# Nanobody variants against a bacterial cupin domain

The starting design is a nanobody (VHH) modelled against a bacterial (S)-ureidoglycine aminohydrolase cupin domain-containing protein. Every structure and binding outcome here comes from computational prediction, not measurement.

Target sequence: MANSQESKIIKPTKITKDDAAGMLFERDDVTETTHPDGHETAEVTSMSSSDGKFHSGMYRSTKTRFEISEPYGVDEFMYFLSGSVTLTSKDGSVMTVHAGEAITMPKEWTGTWETDGFEKIWVVHSSDD

Starting design: QVQLVESGGALVQPGGSLRLSCAASGFTSLLSITRWYRQAPGKEREWVAYIVSRLNTKSYEDSVKGRFTISRDDARNTVYLQMNSLKPEDTAVYYCAKEGFHDPHPEDISWGQGTQVTVSS

Predicted starting complex, target first:
């Protein structure tokens, strides 16, 4: 008797150049939202790990500004494909992240998020604590 | 519009257990955060626990770690807070709130009406 486990074909998931240029937002599982302040967002997940602890995808937003008074809630890697965001932390320090730049947002962060619009690739990971 | 309804609050004795439910209806983002908050008389509202949809991420405020467990039932679009080893200081109105984690704009946060938990002998 073969001593094998149940087989699965495991393959990597790609965000192609065309996807990064905007084609990923044309999938039928994209979530598009118009928010109360009138800004619009689109989100799409490219990959979800089998244990649900790791996800990646793309996100875009139009112009908006808001204060994040509660912890952000997830550790998130963000690579900006277009536009920019300006982040102001509780001590008043200011960081602007432009296209071609990346940040890791700690789940504990609070502060102000301001943008004239952006697109990003994002990755989130569960910390379980 | 997302609507949230809390239930399960009751009067219990110290050491008892309760399970709170937060049932959601309406359209929601694929990735969202559901948080439980509580507000005791004369105190500010404080977060207690949160869970991120589609992620297996959960987090707890230090005073409830080991006693409270947050979970979800995606088929029923419901988030639960299991509260064990309840203490008088857990007495509060408990609220659930739901937000998108990519865009946690305050005006996008949906709140329930709250459910009263009272722990006394």
């Amino acid at each position: 008797m073969a001593n094998s486990q149940e087989s699965k074909i495991i393959k990597p998931t790609k965000i192609t150049k065309d996807d990064a240029a905007g084609m990923l937002f044309e999938r039928d599982d994209v979530t598009e939202t118009t928010h109360p302040d009138g800004h619009e967002t689109a989100e799409v997940t490219s990959m979800s790990s089998s244990d649900g602890k790791f996800h990646s995808g793309m996100y875009r937003s139009t112009k908006t500004r808001f204060e994040i008074s509660e912890p952000y809630g997830v550790d998130e890697f963000m690579y900006f494909l277009s536009g920019s965001v300006t982040l102001t932390s509780k001590d008043g320090s200011v960081m602007t992240v432009h296209a071609g730049e990346a940040i890791t947002m700690p789940k504990e962060w609070t502060g102000t998020w301001e943008t004239d619009g952006f697109e990003k690739i994002w990755v989130v990971h569960s910390s379980d604590d | 519009q997302v609507q949230l309804v809390e239930s399960g609050g009751a009067l219990v004795q110290p050491g008892g257990s309760l399970r709170l439910s937060c049932a959601a209806s309406g359209f929601t983002s694929l990735l969202s955060i559901t948080r439980w908050y509580r507000q005791a008389p004369g105190k500010e509202r404080e977060w207690v626990a949160y869970i991120v949809s589609r992620l297996n991420t959960k987090s707890y405020e230090d005073s409830v770690k080991g006693r409270f467990t947050i979970s979800r039932d995606d088929a029923r679009n419901t988030v639960y807070l299991q509260m064990n080893s309840l203490k008088p200081e857990d007495t509060a109105v408990y609220y659930c709130a739901k937000e998108g984690f990519h865009d946690p704009h305050p005006e996008d946060i949906s709140w329930g009406q709250g459910t009263q938990v009272t722990v006394s002998s």

Numbering runs sequentially along each chain, not by an antibody scheme. In CDR3, H102 sits among target E43, Y59, E76, K120 and W122, and the following residues lie along target H35 to H39, F66 and I68. CDR2 covers target K53, H55, G73, V74, V124 and S126, while CDR1 reaches target W122 and P71. Each trial edits the working design, meaning the best nanobody so far.

## CDR3 and the neighbouring loops

Trial 1 changes L to N at position 31, Y to S at 50 and H to I at 102. L31 rests on target W122, Y50 hydrogen-bonds to the target G73 backbone, and H102 bonds to target E76 and K120. Computed binding goes down sharply. The variant cannot be placed reliably, so its contacts are unknown. Isoleucine cannot make histidine's side-chain hydrogen bonds, a plausible cost, though any of the edits may contribute.

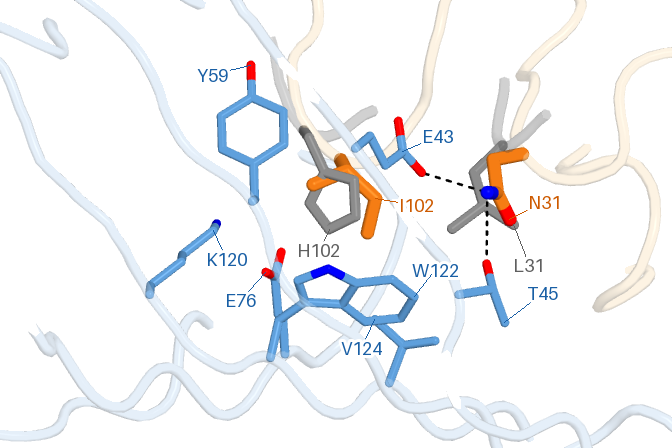
H to I at 102 and L to N at 31 near target E76, K120 and W122, with old side chains gray, new ones orange and target residues blue. The close-ups each come from a single predicted structure, whose polar contacts are dashed; the text goes by what most predictions agree on, which may be fewer bonds.

Trial 2 changes P to E at position 104 and D to N at 108. P104 lies against target F66 and I68, and D108 hydrogen-bonds to target H35. The pair is predicted to be strongly deleterious, and no dependable pose emerges. A charged glutamate probably suits that hydrophobic patch poorly.

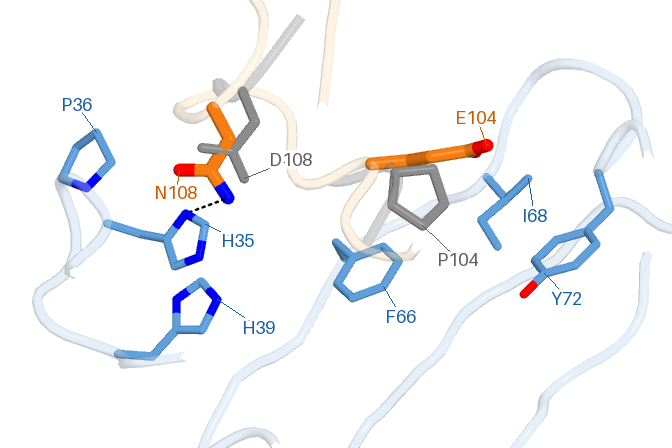
P to E at 104 and D to N at 108, with target H35, F66 and I68.

Trial 3 changes L to S at position 55 and H to K at 105. L55 touches target K53, H55 and V124, while H105 bonds to target D37 and leans on F66. The variant comes out behind in the prediction, with its placement uncertain. Serine may offer too little nonpolar surface, and lysine may be a poor substitute for a flat ring.

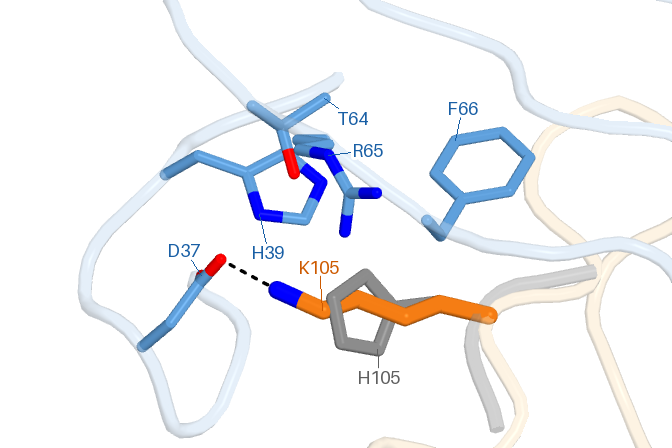
H to K at 105 beside target D37, H39 and F66.

Trial 4 changes D to L at position 103 and E to G at 107. D103 hydrogen-bonds to target H39, and E107 contacts target P36. This is expected to be a weaker binder. Its contacts are unresolved, but leucine lacks a side-chain acceptor and glycine could loosen the loop.

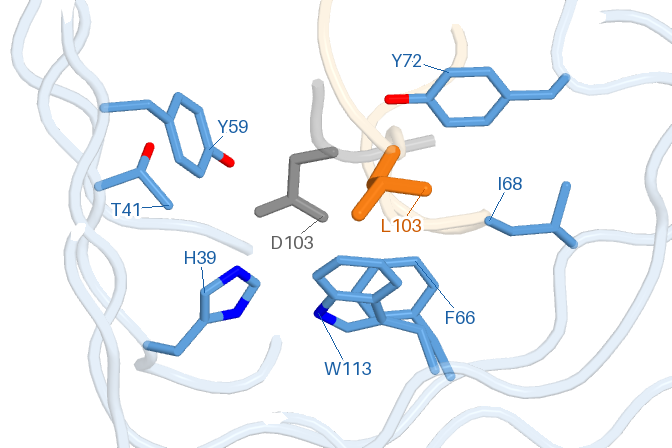
D to L at 103 near target H39, T41 and Y59.

## Contacts across the three CDRs

Trial 5 changes S to Y at position 29, V to L at 52 and T to L at 57. S29 has no consistent partner, V52 meets target V74, and T57 hydrogen-bonds to target S126. The edits are predicted to diminish binding. Without a trustworthy pose, crowding at 52 and the missing hydroxyl at 57 remain only possible causes.

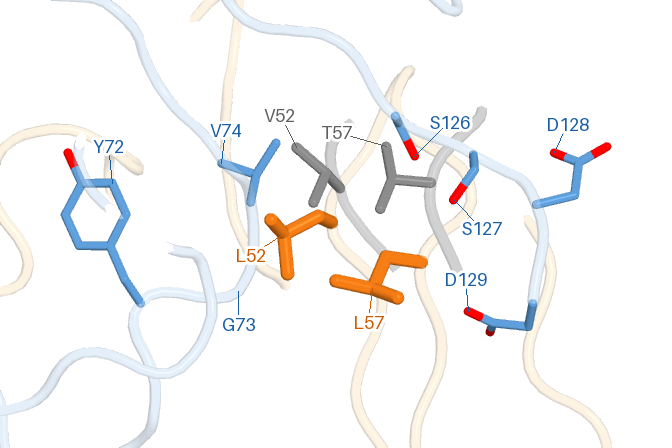
T to L at 57 and V to L at 52, with target V74 and S126.

Trial 6 changes R to W at position 35 and L to H at 55. R35 bonds to the target P71 backbone, and L55 sits among target K53, H55 and V124. The variant comes out far behind in the prediction and finds no clear position. Tryptophan may be too bulky, or histidine too polar for leucine's place.

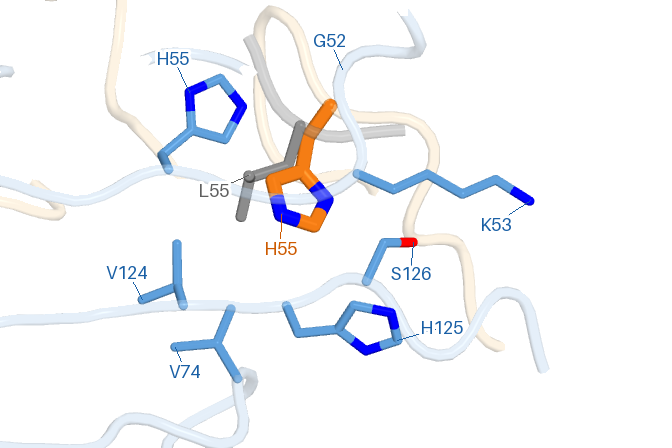
L to H at 55, laid onto the working design's pose, near target K53, H55 and V124.

Trial 7 changes P to Y at position 104 and H to V at 105. Both old residues touch target F66, and H105 also bonds to target D37. Computed binding goes down, and the new arrangement is unclear. Valine cannot keep that bond, and removing proline may relax a useful bend.

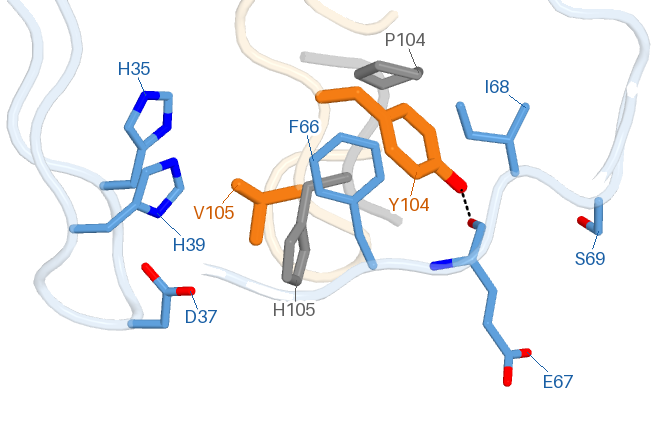
P to Y at 104 and H to V at 105 by target D37, F66 and I68.

Trial 8 changes R to Y at position 35, Y to S at 50 and P to F at 104. R35 and Y50 bond to the target backbone at P71 and G73, while P104 meets target F66 and I68. The set is predicted to be highly deleterious, leaving no credible pose. Each replacement of P104 has accompanied a loss, which suggests its shape matters, although none was tested alone.

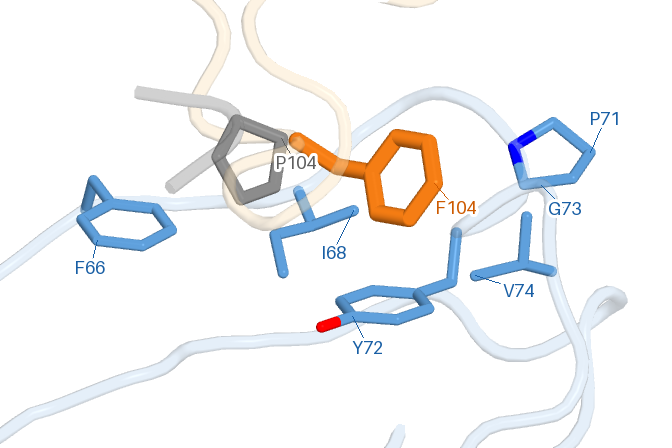
P to F at 104, overlaid on the working design's pose, with target F66 and I68.

Trial 9 changes R to V at position 35 and D to N at 103. The old side chains hydrogen-bond to target P71 and H39, respectively. A much weaker binder is expected, and its contacts cannot be assigned. Losing arginine's reach or aspartate's charge could be responsible.

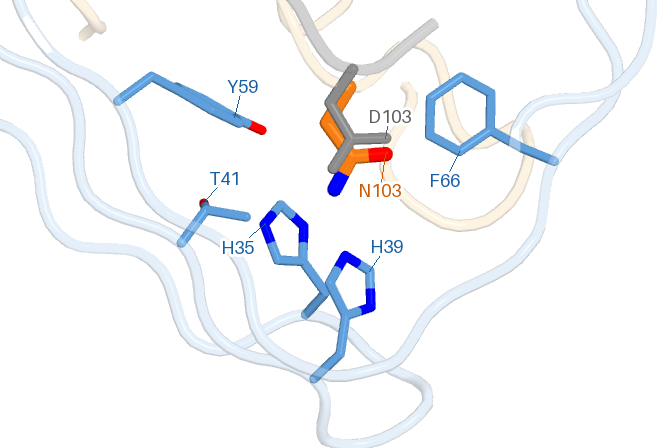
D to N at 103 among target H35, H39 and Y59.

Trial 10 changes L to F at position 55, F to Y at 101 and D to G at 108. L55 and F101 both touch target V124, and D108 bonds to target H35. Computed binding drops steeply, with no settled pose. The larger side chains may crowd the surface around target V124, and glycine has no side chain to offer target H35.

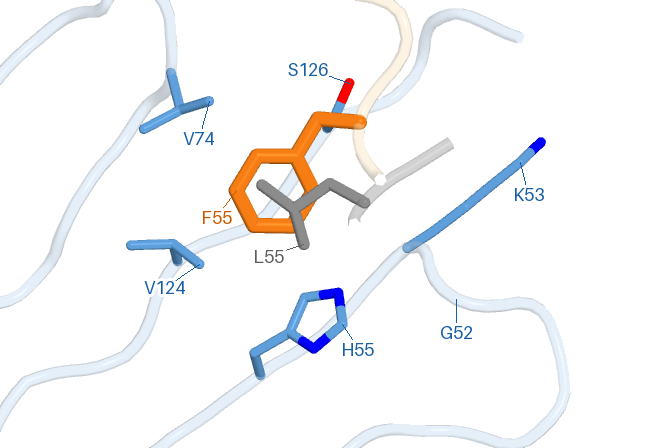
L to F at 55 near target K53, H55 and V124.

## CDR2 and the target's C-terminal tail

Trial 11 changes L to R at position 30 and N to Y at 56. L30 only grazes target E43, as N56 does target S126 and D128. The pair is predicted to be deleterious. No reliable pose is available, and such faint original contacts do not explain the loss.

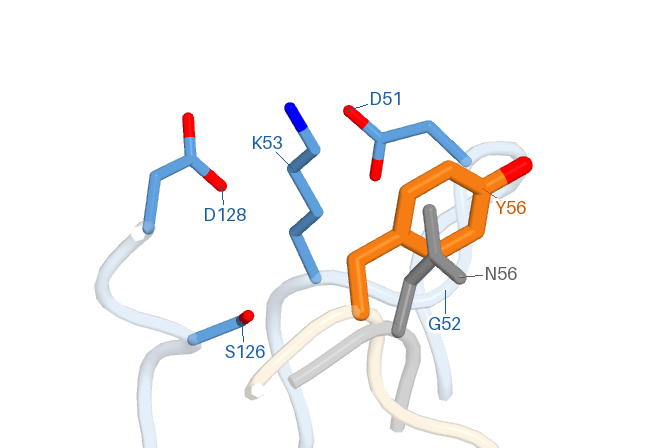
N to Y at 56 beside target K53, S126 and D128.

Trial 12, still built on the starting design, changes N to P at position 56 and D to S at 108. N56 brushes the target's tail, and D108 bonds to target H35. The edits are predicted to boost binding greatly, and this becomes the working design.

P56 lies against target K53 and S126 through D129, while S108 keeps the bond to target H35. T57 gains contact with target V74 and F101 with target Y72. Meanwhile R35 and Y50 lose their bonds to the target backbone, and Y37 leaves target E70. Proline may shape CDR2 to fit the tail, but serine's contribution cannot be separated from it.

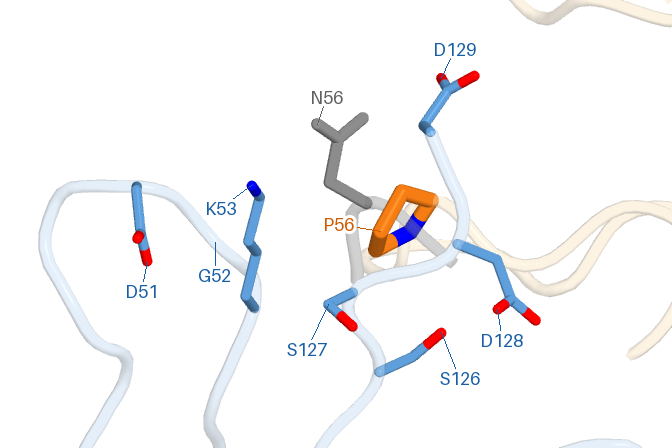
N to P at 56 with target K53 and S126 through D129.

Trial 13 changes S to F at position 29, P to G at 56 and F to I at 101. S29 skims target T31, P56 lies along the tail, and F101 touches target Y72, V74, E76 and V124. The variant comes out ahead in the prediction, and all three edits carry forward.

F29 rests on target T31 and E43, G56 hardly meets the tail, and I101 keeps only target V124. L30 and L31 gain contacts with target T45 and H55, and R35 regains its backbone bond, while L31 and R54 lose hydrogen bonds. Better CDR1 packing may outweigh the losses. Since proline and glycine both appear in predicted gains, backbone shape may matter more at 56 than side-chain contact.

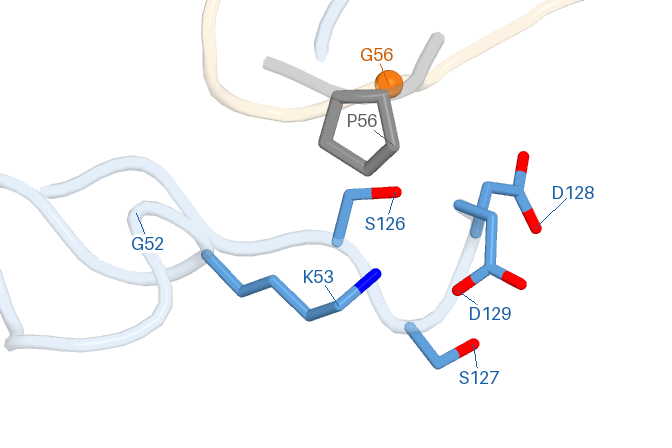
P to G at 56 near target S126, D128 and D129.

## The site around target Y59

Trial 14 changes V to Y at position 52, H to P at 102 and D to H at 103. V52 touches target V74, H102 bonds to target Y59, E76 and K120, and D103 bonds to target H39 and Y59. This is expected to be a far weaker binder, and its placement is unresolved. Proline lacks both histidine's polar ring and its backbone NH, so it probably disrupts this network, though the other edits may add crowding.

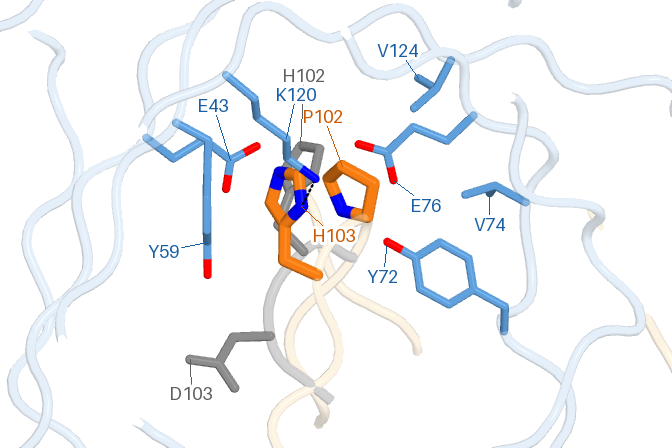
H to P at 102 and D to H at 103 among target Y59, E76 and K120.

## The CDR1 and CDR2 flanks

Trial 15 changes F to N at position 29 and T to Q at 57. F29 lies on target T31 and E43, while T57 touches target K107 and bonds to S126. Computed binding goes up, and both edits join the working design. N29 hydrogen-bonds to target E43, Q57 preserves threonine's contacts, and S108 gains packing against target H35. An amide may suit the glutamate better than a nonpolar ring does, although glutamine could share the credit.

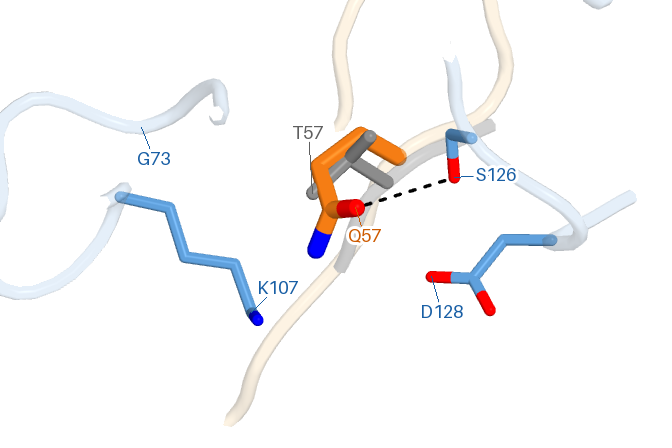
T to Q at 57 beside target K107 and S126.

Trial 16 changes N to I at position 29 and Y to F at 50. N29 bonds to target E43, and in this working design Y50 again bonds to the target G73 backbone. The edits are predicted to diminish binding severely. I29 scarcely reaches target E43, and F50 touches target G73 without bonding. Binder K58 and R72 also lose their bonds to target D128 and D129. The missing polar groups are a likely cause, but neither edit is isolated, and earlier predicted gains occurred without those bonds at 29 and 50.

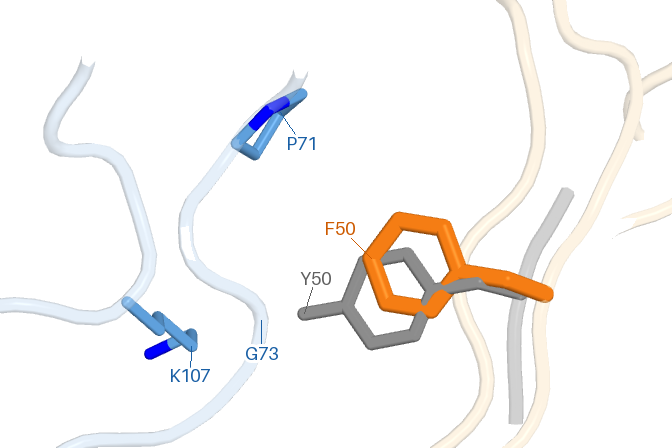
Y to F at 50 near target P71, G73 and K107.

## The whole interface

The best design is that of trial 15, which comes out far ahead of the start in the prediction. It carries S to N at 29, N to G at 56, T to Q at 57, F to I at 101 and D to S at 108.

Final design: QVQLVESGGALVQPGGSLRLSCAASGFTNLLSITRWYRQAPGKEREWVAYIVSRLGQKSYEDSVKGRFTISRDDARNTVYLQMNSLKPEDTAVYYCAKEGIHDPHPESISWGQGTQVTVSS

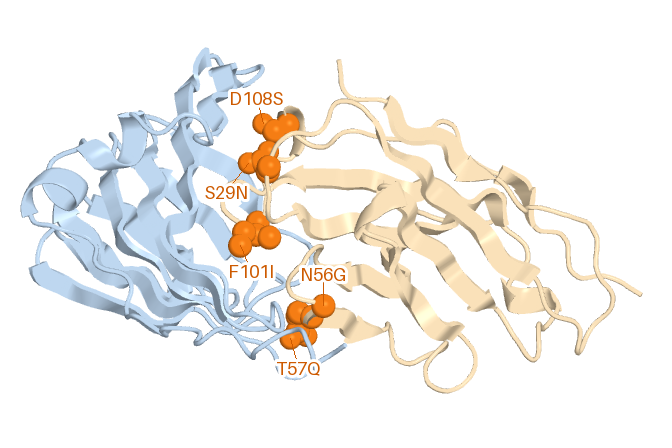
The final complex, with the target pale blue, the binder pale orange and side chains that differ from the start as orange spheres.

Because all edits came in groups, preferences at single positions are inferences. In CDR3, the predictions favor histidine at 102 for target E76 and K120, aspartate at 103 for target H39 and Y59, and proline at 104 and histidine at 105 against target F66. A small hydrogen-bonding residue at 108 suits target H35.

On the flanks, they favor aliphatic side chains at 31, 52 and 55, arginine at 35 and tyrosine at 50 for the target backbone, and glycine or proline at 56. Polar residues at 29 and 57 supply partners for target E43 and S126. They disfavor combinations that strip polar groups from 50, 57, 102 or 103, replace P104 or R35, or enlarge the side chains at 52 and 55.